A site built from β-strands and proline-rich loops poses a mixed chemical problem: a binder must cover exposed proline and leucine side chains while replacing the water around nearby hydroxyl and backbone groups. The target here, the copper chaperone PCu(A)C from Alphaproteobacteria, presented such a surface to a 68-residue minibinder.

Target sequence: MMKPFKWHGLAAAAAAALALSGCGPAPAKKDRAIAVEQPWVRLPAVAGEPGAAYFRLTGGAEGTTLVSVSSPLVKRIELHESMTANGTASMKKLDDVDFAYDGTIAFKPGGRHAMLFGIAPAVKPGLSLPLTFAFDNAPPITVSAEVRSAAGETGGEHAGH

Starting binder sequence: SDYDYDYDYDKYSDEEVREWLRENPEIAAFIRAMASGGAPSDSALFARIQDDEDERNLFALALALALR

Co-folded model of the target and the binder:
């Protein structure tokens, strides 16, 4: 029948182990763990108006989409894409966002953003705001986003510019 | 209205918020980290809070309380 493996094969495996080190084995990133890089929120200049969130997702598998972003401190979050034509900005609401071929989704000023409606009044610059990212094909991820003033923070709240 | 839920800061007293925080020490720890600029994360915790309108309101009130 099928023969069992032998201890003889073990000795050969020891020799092959030496050859392994010559190759440069690819570091096996075993699972594509989605990660959230540099999440941050820009508060509106006028209380009650929408804020914006920016972030970069990495490690997304083909066929996975970002379905929603939410926070217990924000009433509603919509995904939007900003566009500029003739110096006039316009926005388009996005439903789902696919990971690019390189496994990324990027939301940055001048491009896509999460629009935050109804930010709780206690949220102020310098705090961390929880954001939960939901996917159609992966577990949700919650991260803490840095909260920045409408000026985008470089000195923020004591900046008498 | 369509949206819904606005934070009702009159719905719970400060003592009720503190009792909720005592019953939920991991939430209390996160609120303290938010107020100090720290950044813990816990997806299961926030999934629970997001699905419960009262807990969302309590969470917002707990943050306001921590900042006073």
């Amino acid at each position: 029948m099928m023969k069992p493996f032998k201890w003889h094969g073990l000795a050969a495996a020891a020799a092959a182990a030496l050859a392994l080190s010559g190759c440069g084995p690819a570091p096996a990133k075993k699972d594509r763990a989605i990660a959230v890089e540099q999440p941050w929120v820009r508060l509106p200049a006028v209380a009650g108006e929408p804020g914006a969130a920016y972030f970069r997702l990495t490690g997304g598998a083909e066929g996975t989409t970002l379905v929603s972003v939410s926070s217990p401190l924000v009433k509603r979050i919509e995904l939007h894409e900003s566009m500029t034509a003739n110096g006039t900005a316009s926005m388009k609401k996005l439903d789902d966002v696919d990971f690019a071929y390189d496994g990324t989704i990027a939301f940055k000023p001048g491009g896509r953003h999460a629009m935050l409606f109804g930010i709780a009044p206690a949220v102020k610059p310098g705090l961390s705001l929880p954001l939960t990212f939901a996917f159609d094909n992966a577990p949700p991820i919650t991260v803490s986003a840095e909260v920045r003033s409408a000026a985008g923070e470089t000195g923020g709240e004591h900046a008498g510019h | 209205s369509d949206y819904d839920y606005d934070y009702d800061y009159d719905k719970y007293s400060d003592e009720e918020v503190r009792e909720w925080l005592r019953e939920n020490p991991e939430i209390a720890a996160f609120i303290r980290a938010m107020a100090s600029g720290g950044a813990p994360s816990d997806s299961a915790l926030f999934a629970r809070i997001q699905d419960d309108e009262d807990e969302r309101n309590l969470f917002a009130l707990a943050l306001a309380l921590a900042l006073r």

Nothing was measured in a laboratory; all structures were predicted, and each outcome reflected the model's rating of the interface. Each candidate was made from the current lead, initially the starting binder. All changes were in the binder, and residues numbered above 68 always belong to the target.

## Candidate 1

With arginine in place of Gln50, proline in place of Phe59 and isoleucine in place of Leu67, this candidate scored far below the current lead. Gln50 had hydrogen-bonded to target Ser70, Phe59 had covered Pro72, Leu73 and Pro130, and Leu67 had met Ala122 and Leu127. The model found no reliable placement. Proline probably disrupted helix 4, although its effect was not isolated.

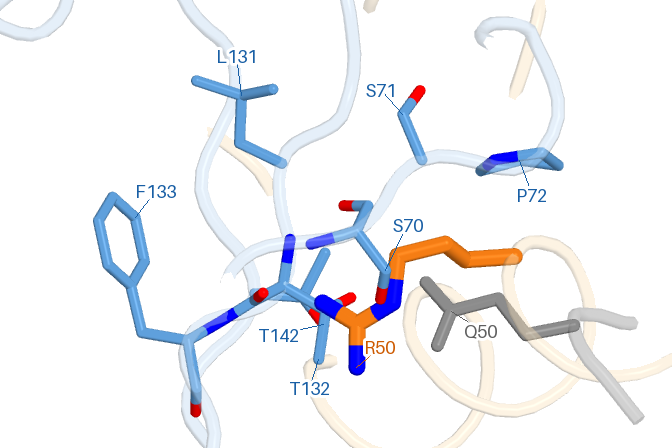
Arginine in place of Gln50, overlaid on the earlier pose near target Ser70 and Thr132, with the old side chain gray, the new one orange and target residues blue. The close-ups each come from a single predicted structure, whose polar contacts are dashed; the text goes by what most predictions agree on, which may be fewer bonds.

## Candidate 2

Glutamate in place of Asp6, lysine in place of Gly38 and tyrosine in place of Phe46 were together disfavored by the calculation. Asp6 and Gly38 had only grazed the target, whereas Phe46 had rested on Pro72, Pro130 and Thr142. The new arrangement was too uncertain to interpret.

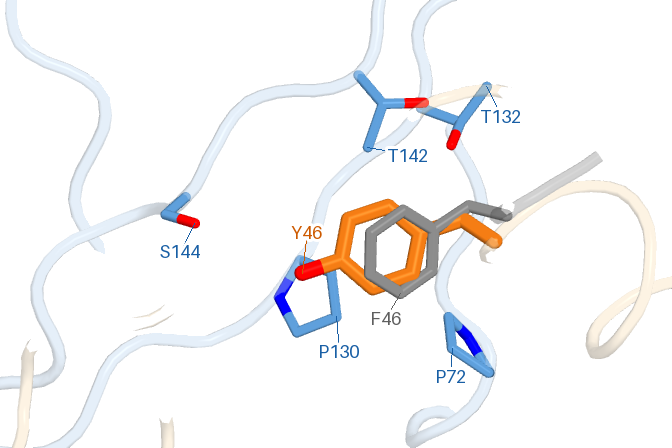
Tyrosine in place of Phe46, with target Pro72, Pro130 and Thr142.

## Candidate 3

Asparagine in place of Pro40, leucine in place of Phe46 and histidine in place of Phe59 made the design much less likely to bind, by the model. Pro40 had lacked a steady contact, but both phenylalanines had covered target Pro72 and Pro130. Reduced nonpolar cover may explain why no dependable complex emerged.

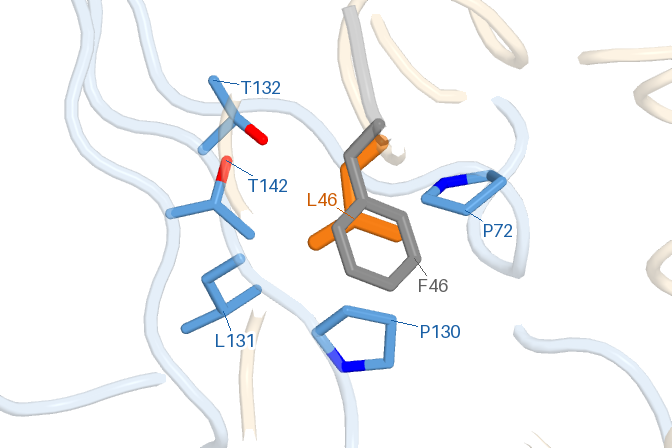
Leucine in place of Phe46, overlaid on the earlier pose near target Pro72, Pro130 and Thr142.

## Candidate 4

Histidine in place of Tyr5, tryptophan in place of Phe59 and lysine in place of Leu67 gave a design far inferior by the score. Its position on the target was unresolved. Tryptophan may have crowded target Pro72 and Leu73, and lysine would have brought charge to the nonpolar Ala122 and Leu127.

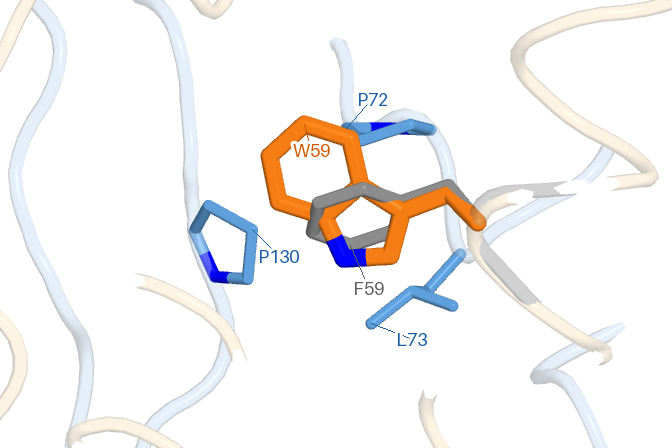
Tryptophan in place of Phe59, overlaid on the earlier pose near target Pro72, Leu73 and Pro130.

## Candidate 5

Tyrosine in place of Phe46, as the only change, scored below the current lead. The ring had lain against target Pro72, Pro130 and Thr142, and adding a hydroxyl left the binder without a trustworthy placement. In these surroundings, the hydroxyl perhaps lacked room or a partner.

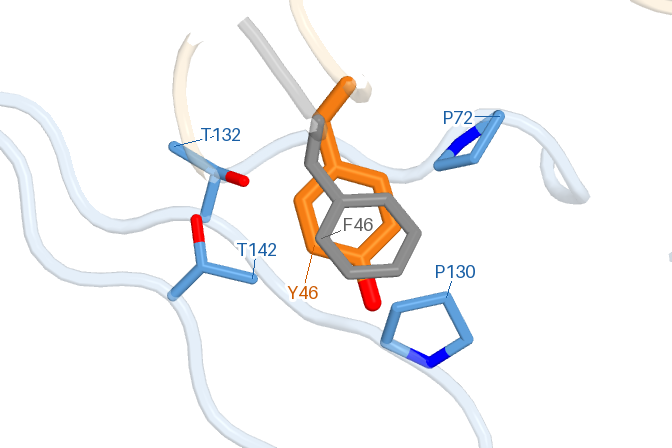
Tyrosine in place of Phe46, with target Pro72, Pro130, Thr132 and Thr142.

## Candidate 6

A design with glutamate in place of Ala29, alanine in place of Phe30 and leucine in place of Gln50 scored about level with the current lead and was not kept. Position 29 stayed off the interface, and position 30 lost target Pro130. Leu50 gave up the hydrogen bond to Ser70 but added packing against Ser71 and Pro72, possibly offsetting the losses.

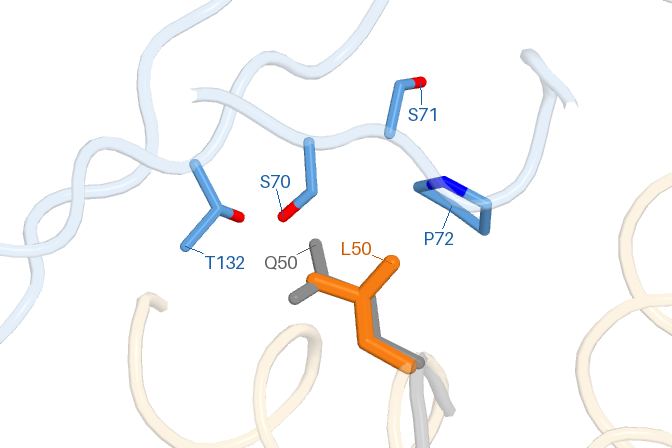
Leucine in place of Gln50, with target Ser70, Ser71, Pro72 and Thr132.

## Candidate 7

Threonine in place of Ser43 left the score essentially unchanged and was set aside. Serine had hydrogen-bonded to the target backbone at Pro140 and Thr142. Threonine, with its extra methyl group, packed against Pro140 and bonded to both backbone and side chain of Thr142, apparently an even exchange.

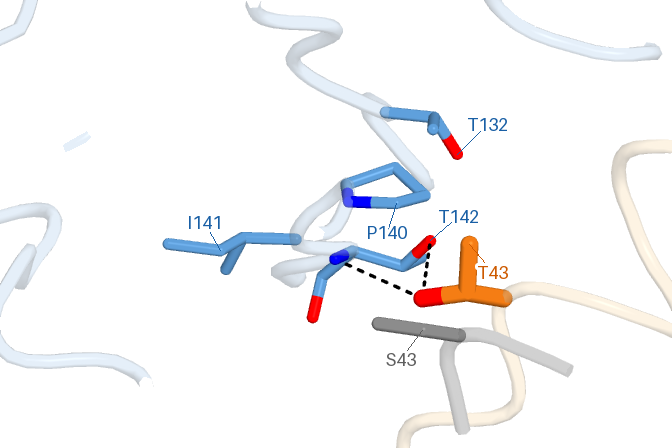
Threonine in place of Ser43, with target Pro140 and Thr142.

## Candidate 8

Histidine in place of Gly38 was disfavored by the calculation. This loop glycine had only brushed target Ser128, and the variant could not be placed reliably, so the contacts offered no explanation. The loop may have needed glycine's small size or backbone freedom.

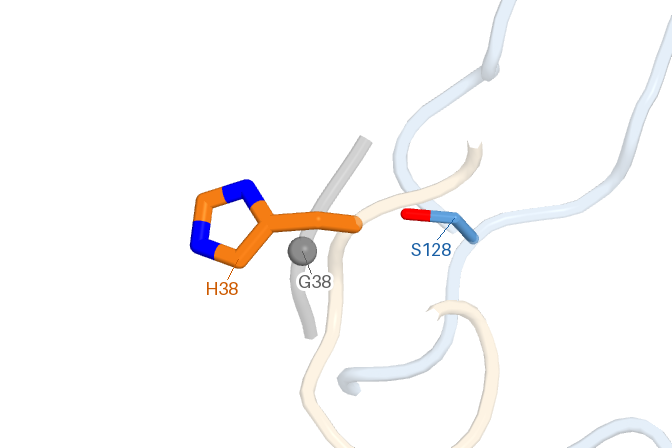
Histidine in place of Gly38, with target Ser128.

## Candidate 9

With threonine in place of Phe46, the design scored far above the current lead and replaced it. Threonine retained target Pro72 but relinquished Pro130 and Thr142. Binder Gln50 gained packing against Pro72 as Arg56 lost it, and Ser43 lost its bond to Pro140. These contacts did not readily explain so large a gain; a smaller residue may have eased crowding around helix 3.

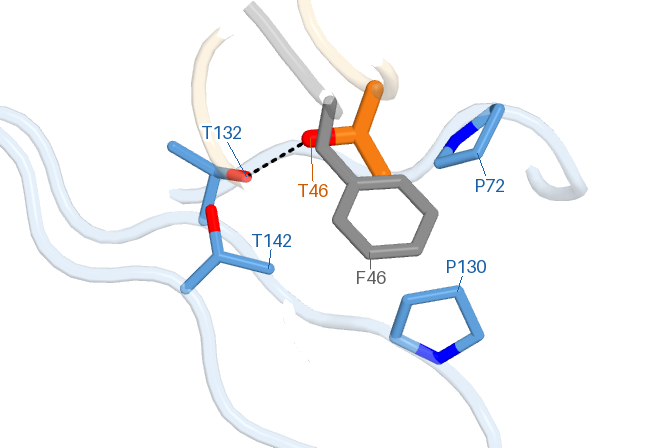
Threonine in place of Phe46, with target Pro72, Pro130 and Thr142.

## Candidate 10

Serine in place of Asp42, arginine in place of Ala60 and phenylalanine in place of Leu63 proved far inferior by the score. Ser42 remained peripheral, Arg60 reached target Ala120, and Phe63 touched Leu73 and Val123 as well as Ala122. The binder shifted, however, suggesting that the added bulk on helix 4 displaced it from a better fit.

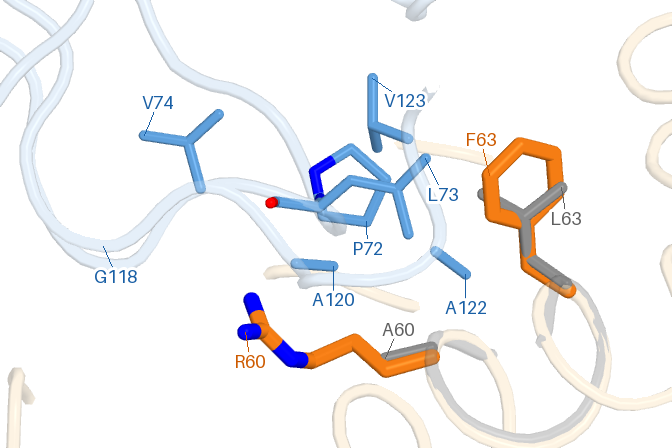
Phenylalanine in place of Leu63 and arginine in place of Ala60 near target Leu73, Ala120 and Ala122, with the old binder overlaid on the new pose.

## Candidate 11

Threonine in place of Ser43, now alongside Thr46, made the design more likely to bind, by the model, and was carried forward. Thr43 packed against target Pro140 and kept the bond to the Thr142 side chain, though not to its backbone. Binder Tyr5 also engaged Arg76 and Phe117. The same change had been neutral in candidate 7, so its value appeared to depend on position 46.

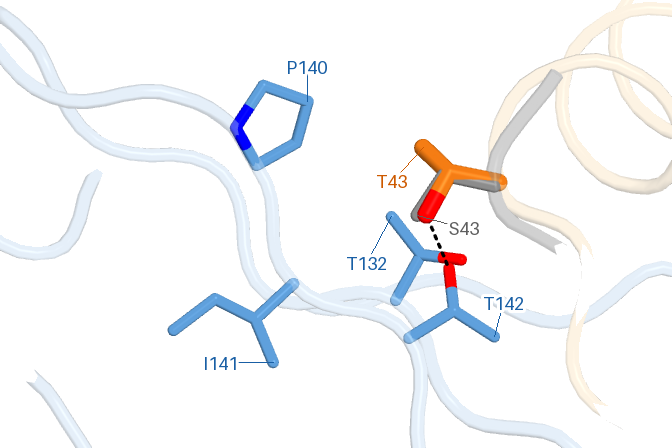
Threonine in place of Ser43, with target Pro140, Ile141 and Thr142.

## Candidate 12

Glutamate in place of Asp4, asparagine in place of Tyr9 and serine in place of Ala39 scored on a par with the current lead, which was retained. Glu4 merely skimmed the target, Asn9 lost Pro121, and position 39 lost its backbone bond to Ser144. New hydrogen bonds from binder Gly38 to Ser128 and from Thr43 to the Thr142 backbone may have compensated.

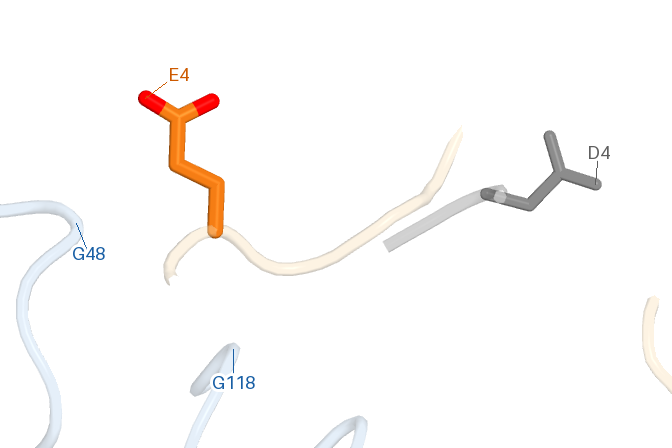
Glutamate in place of Asp4 near target Gly48 and Gly118, with the old binder overlaid on the new pose.

## Candidate 13

Valine in place of Phe30, aspartate in place of Thr46 and proline in place of Gln50 were strongly disfavored by the calculation. Val30 lost target Pro130, and Asp46 exchanged Pro72 for a salt bridge with target Arg32. Pro50 touched Pro72 but could not reproduce glutamine's hydrogen bonds to Ser70 and Ser71, and it may also have distorted helix 3.

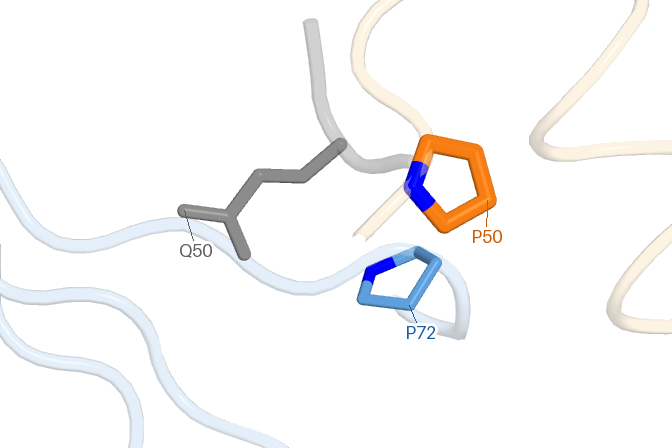
Proline in place of Gln50 near target Pro72, with the old binder overlaid on the new pose.

## Candidate 14

Carrying serine in place of Asp6, isoleucine in place of Phe30 and valine in place of Leu67, this candidate scored far below the current lead. Position 6 remained marginal, while Ile30 lost target Pro130 and Val67 lost Ala122. The binder backbone gained bonds to Ser128 but lost those to Ser144. No single change could be blamed.

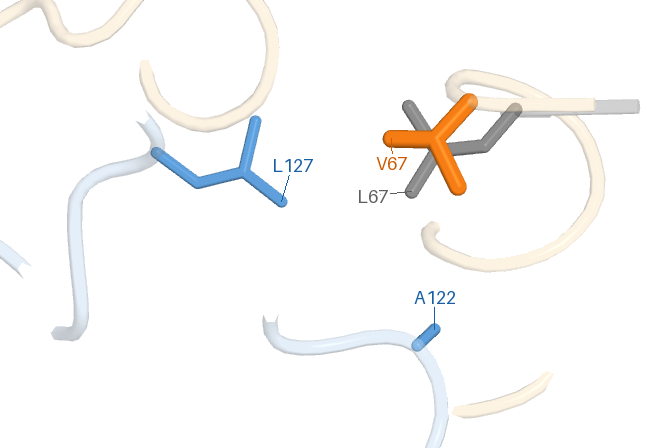
Valine in place of Leu67, with target Ala122 and Leu127.

## Candidate 15

Isoleucine in place of Tyr5, valine in place of Tyr7 and leucine in place of Tyr9 left the design far less likely to bind, by the model. The tyrosines had covered target Lys75, Arg76 and the stretch from Phe117 to Pro121, with hydrogen bonds to Arg76 and the backbone of Leu73 and Gly118. Almost all of this vanished, presumably because aliphatic side chains offered neither broad rings nor hydroxyls.

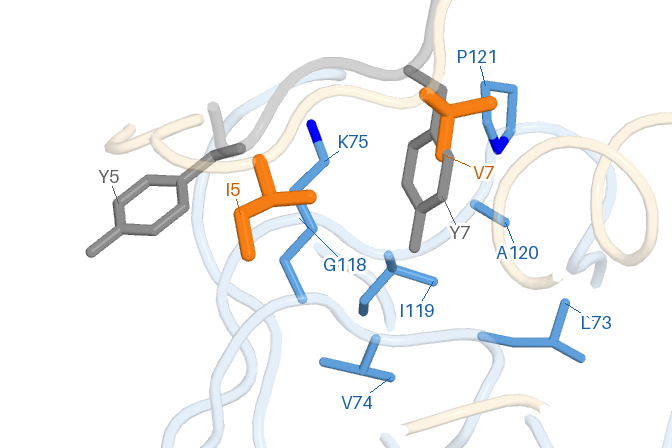
Valine in place of Tyr7 and isoleucine in place of Tyr5, with target Leu73, Lys75, Gly118 and Pro121.

## Candidate 16

Alanine in place of Phe30, alanine in place of Ser41 and tyrosine in place of Thr46 proved superior by the score, and all three entered the current lead. The alanines withdrew from target Pro130 and Thr142, while Tyr46 covered both, along with Pro72. The backbone of binder Met34 and Ala39 gained bonds to Ser128. Tyrosine had been disfavored in candidate 5, so the smaller residues may have made room for it, although Thr43 was also new since then.

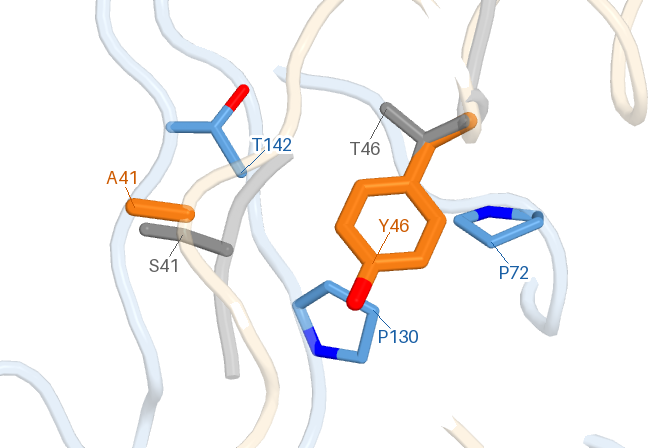
Tyrosine in place of Thr46 and alanine in place of Ser41 near target Pro72, Pro130 and Thr142, with the old binder overlaid on the new pose.

## Candidate 17

Asparagine in place of Tyr7, valine in place of Ala41 and tryptophan in place of Tyr46 were heavily disfavored by the calculation. Asn7 lost target Ala120 and Pro121, Val41 stayed marginal, and Trp46 retained only Pro72. The recently gained bonds to Ser128 also disappeared. The indole may have been too large, but its effect could not be separated from the loss of Tyr7.

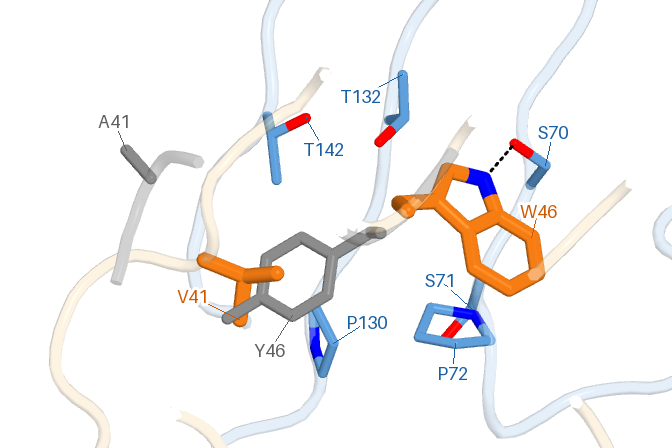
Tryptophan in place of Tyr46 and valine in place of Ala41, with target Pro72, Pro130 and Thr142.

## Candidate 18

Glycine in place of Pro40 scored below the current lead. Neither residue made much contact, but neighboring binder Ala39 lost its backbone bonds to target Ser128 and Ser144 and its packing against Pro130. Proline's rigidity had probably held the loop in position.

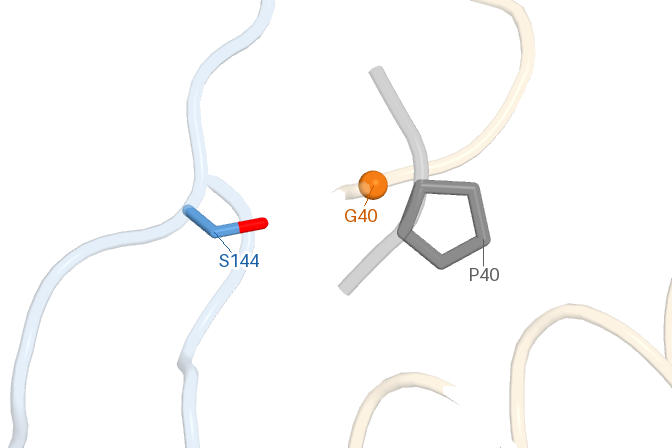
Glycine in place of Pro40, with target Ser144.

## Candidate 19

Methionine in place of Gly37, phenylalanine in place of Arg56 and valine in place of Leu67 were favored by the calculation and kept. Arg56 had bonded to the backbone of target Val74, whereas Phe56 lay across Pro72, Val74 and Lys75. Met37 made no lasting contact, Val67 retained only Leu127, and binder Tyr7 gained contacts with Gly118 and Ala120. The new aromatic packing was a plausible contributor but was not tested alone.

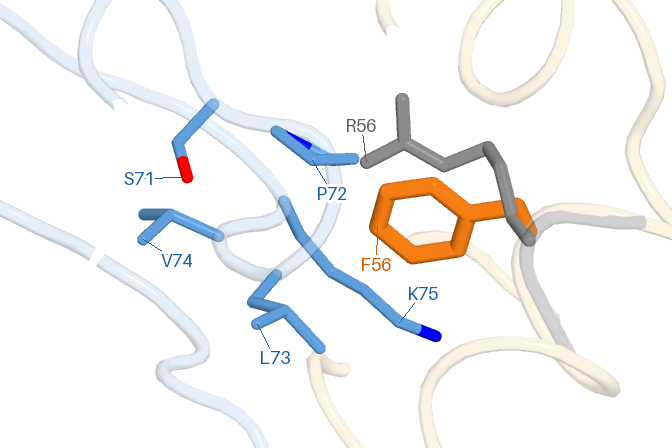
Phenylalanine in place of Arg56, with target Pro72, Val74 and Lys75.

## The resulting design

Candidate 19 was the best overall, scoring far above the starting binder with a confidently predicted interface. It carried Ala30, Met37, Ala41, Thr43, Tyr46, Phe56 and Val67.

Final binder sequence: SDYDYDYDYDKYSDEEVREWLRENPEIAAAIRAMASMGAPADTALYARIQDDEDEFNLFALALALAVR

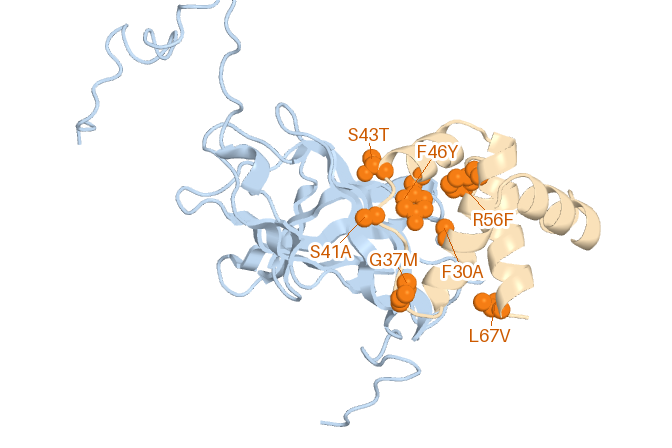
The final complex, with the target pale blue, the binder pale orange and side chains that differ from the start as orange spheres.

The predictions favored nonpolar cover over target Pro72, Leu73 and Pro130, supplied by binder Met34, Tyr46, Ile49, Phe56 and Phe59, with aliphatic residues at 63 and 67 extending to Leu127. Tyrosines at 5 and 7 suited the region around target Lys75 and Gly118, whereas Tyr9 appeared more dispensable. At the polar rim, Thr43 bonded to target Thr142 and Gln50 to Ser70, although leucine at 50 was tolerated in one combination. Keeping Gly38 and Pro40 was favored in the loop facing target Ser128 and Ser144.

Position 46 depended on its surroundings: threonine was preferred with Phe30 and Ser41 present, and tyrosine was favored only in a design where both were alanine. The predictions argued against proline within the contacting helices, tryptophan at 46 or 59, added bulk at 60 and 63, charge at 46 or 67, and wholesale removal of the N-terminal tyrosines, though each of these was tested only as part of a group of changes.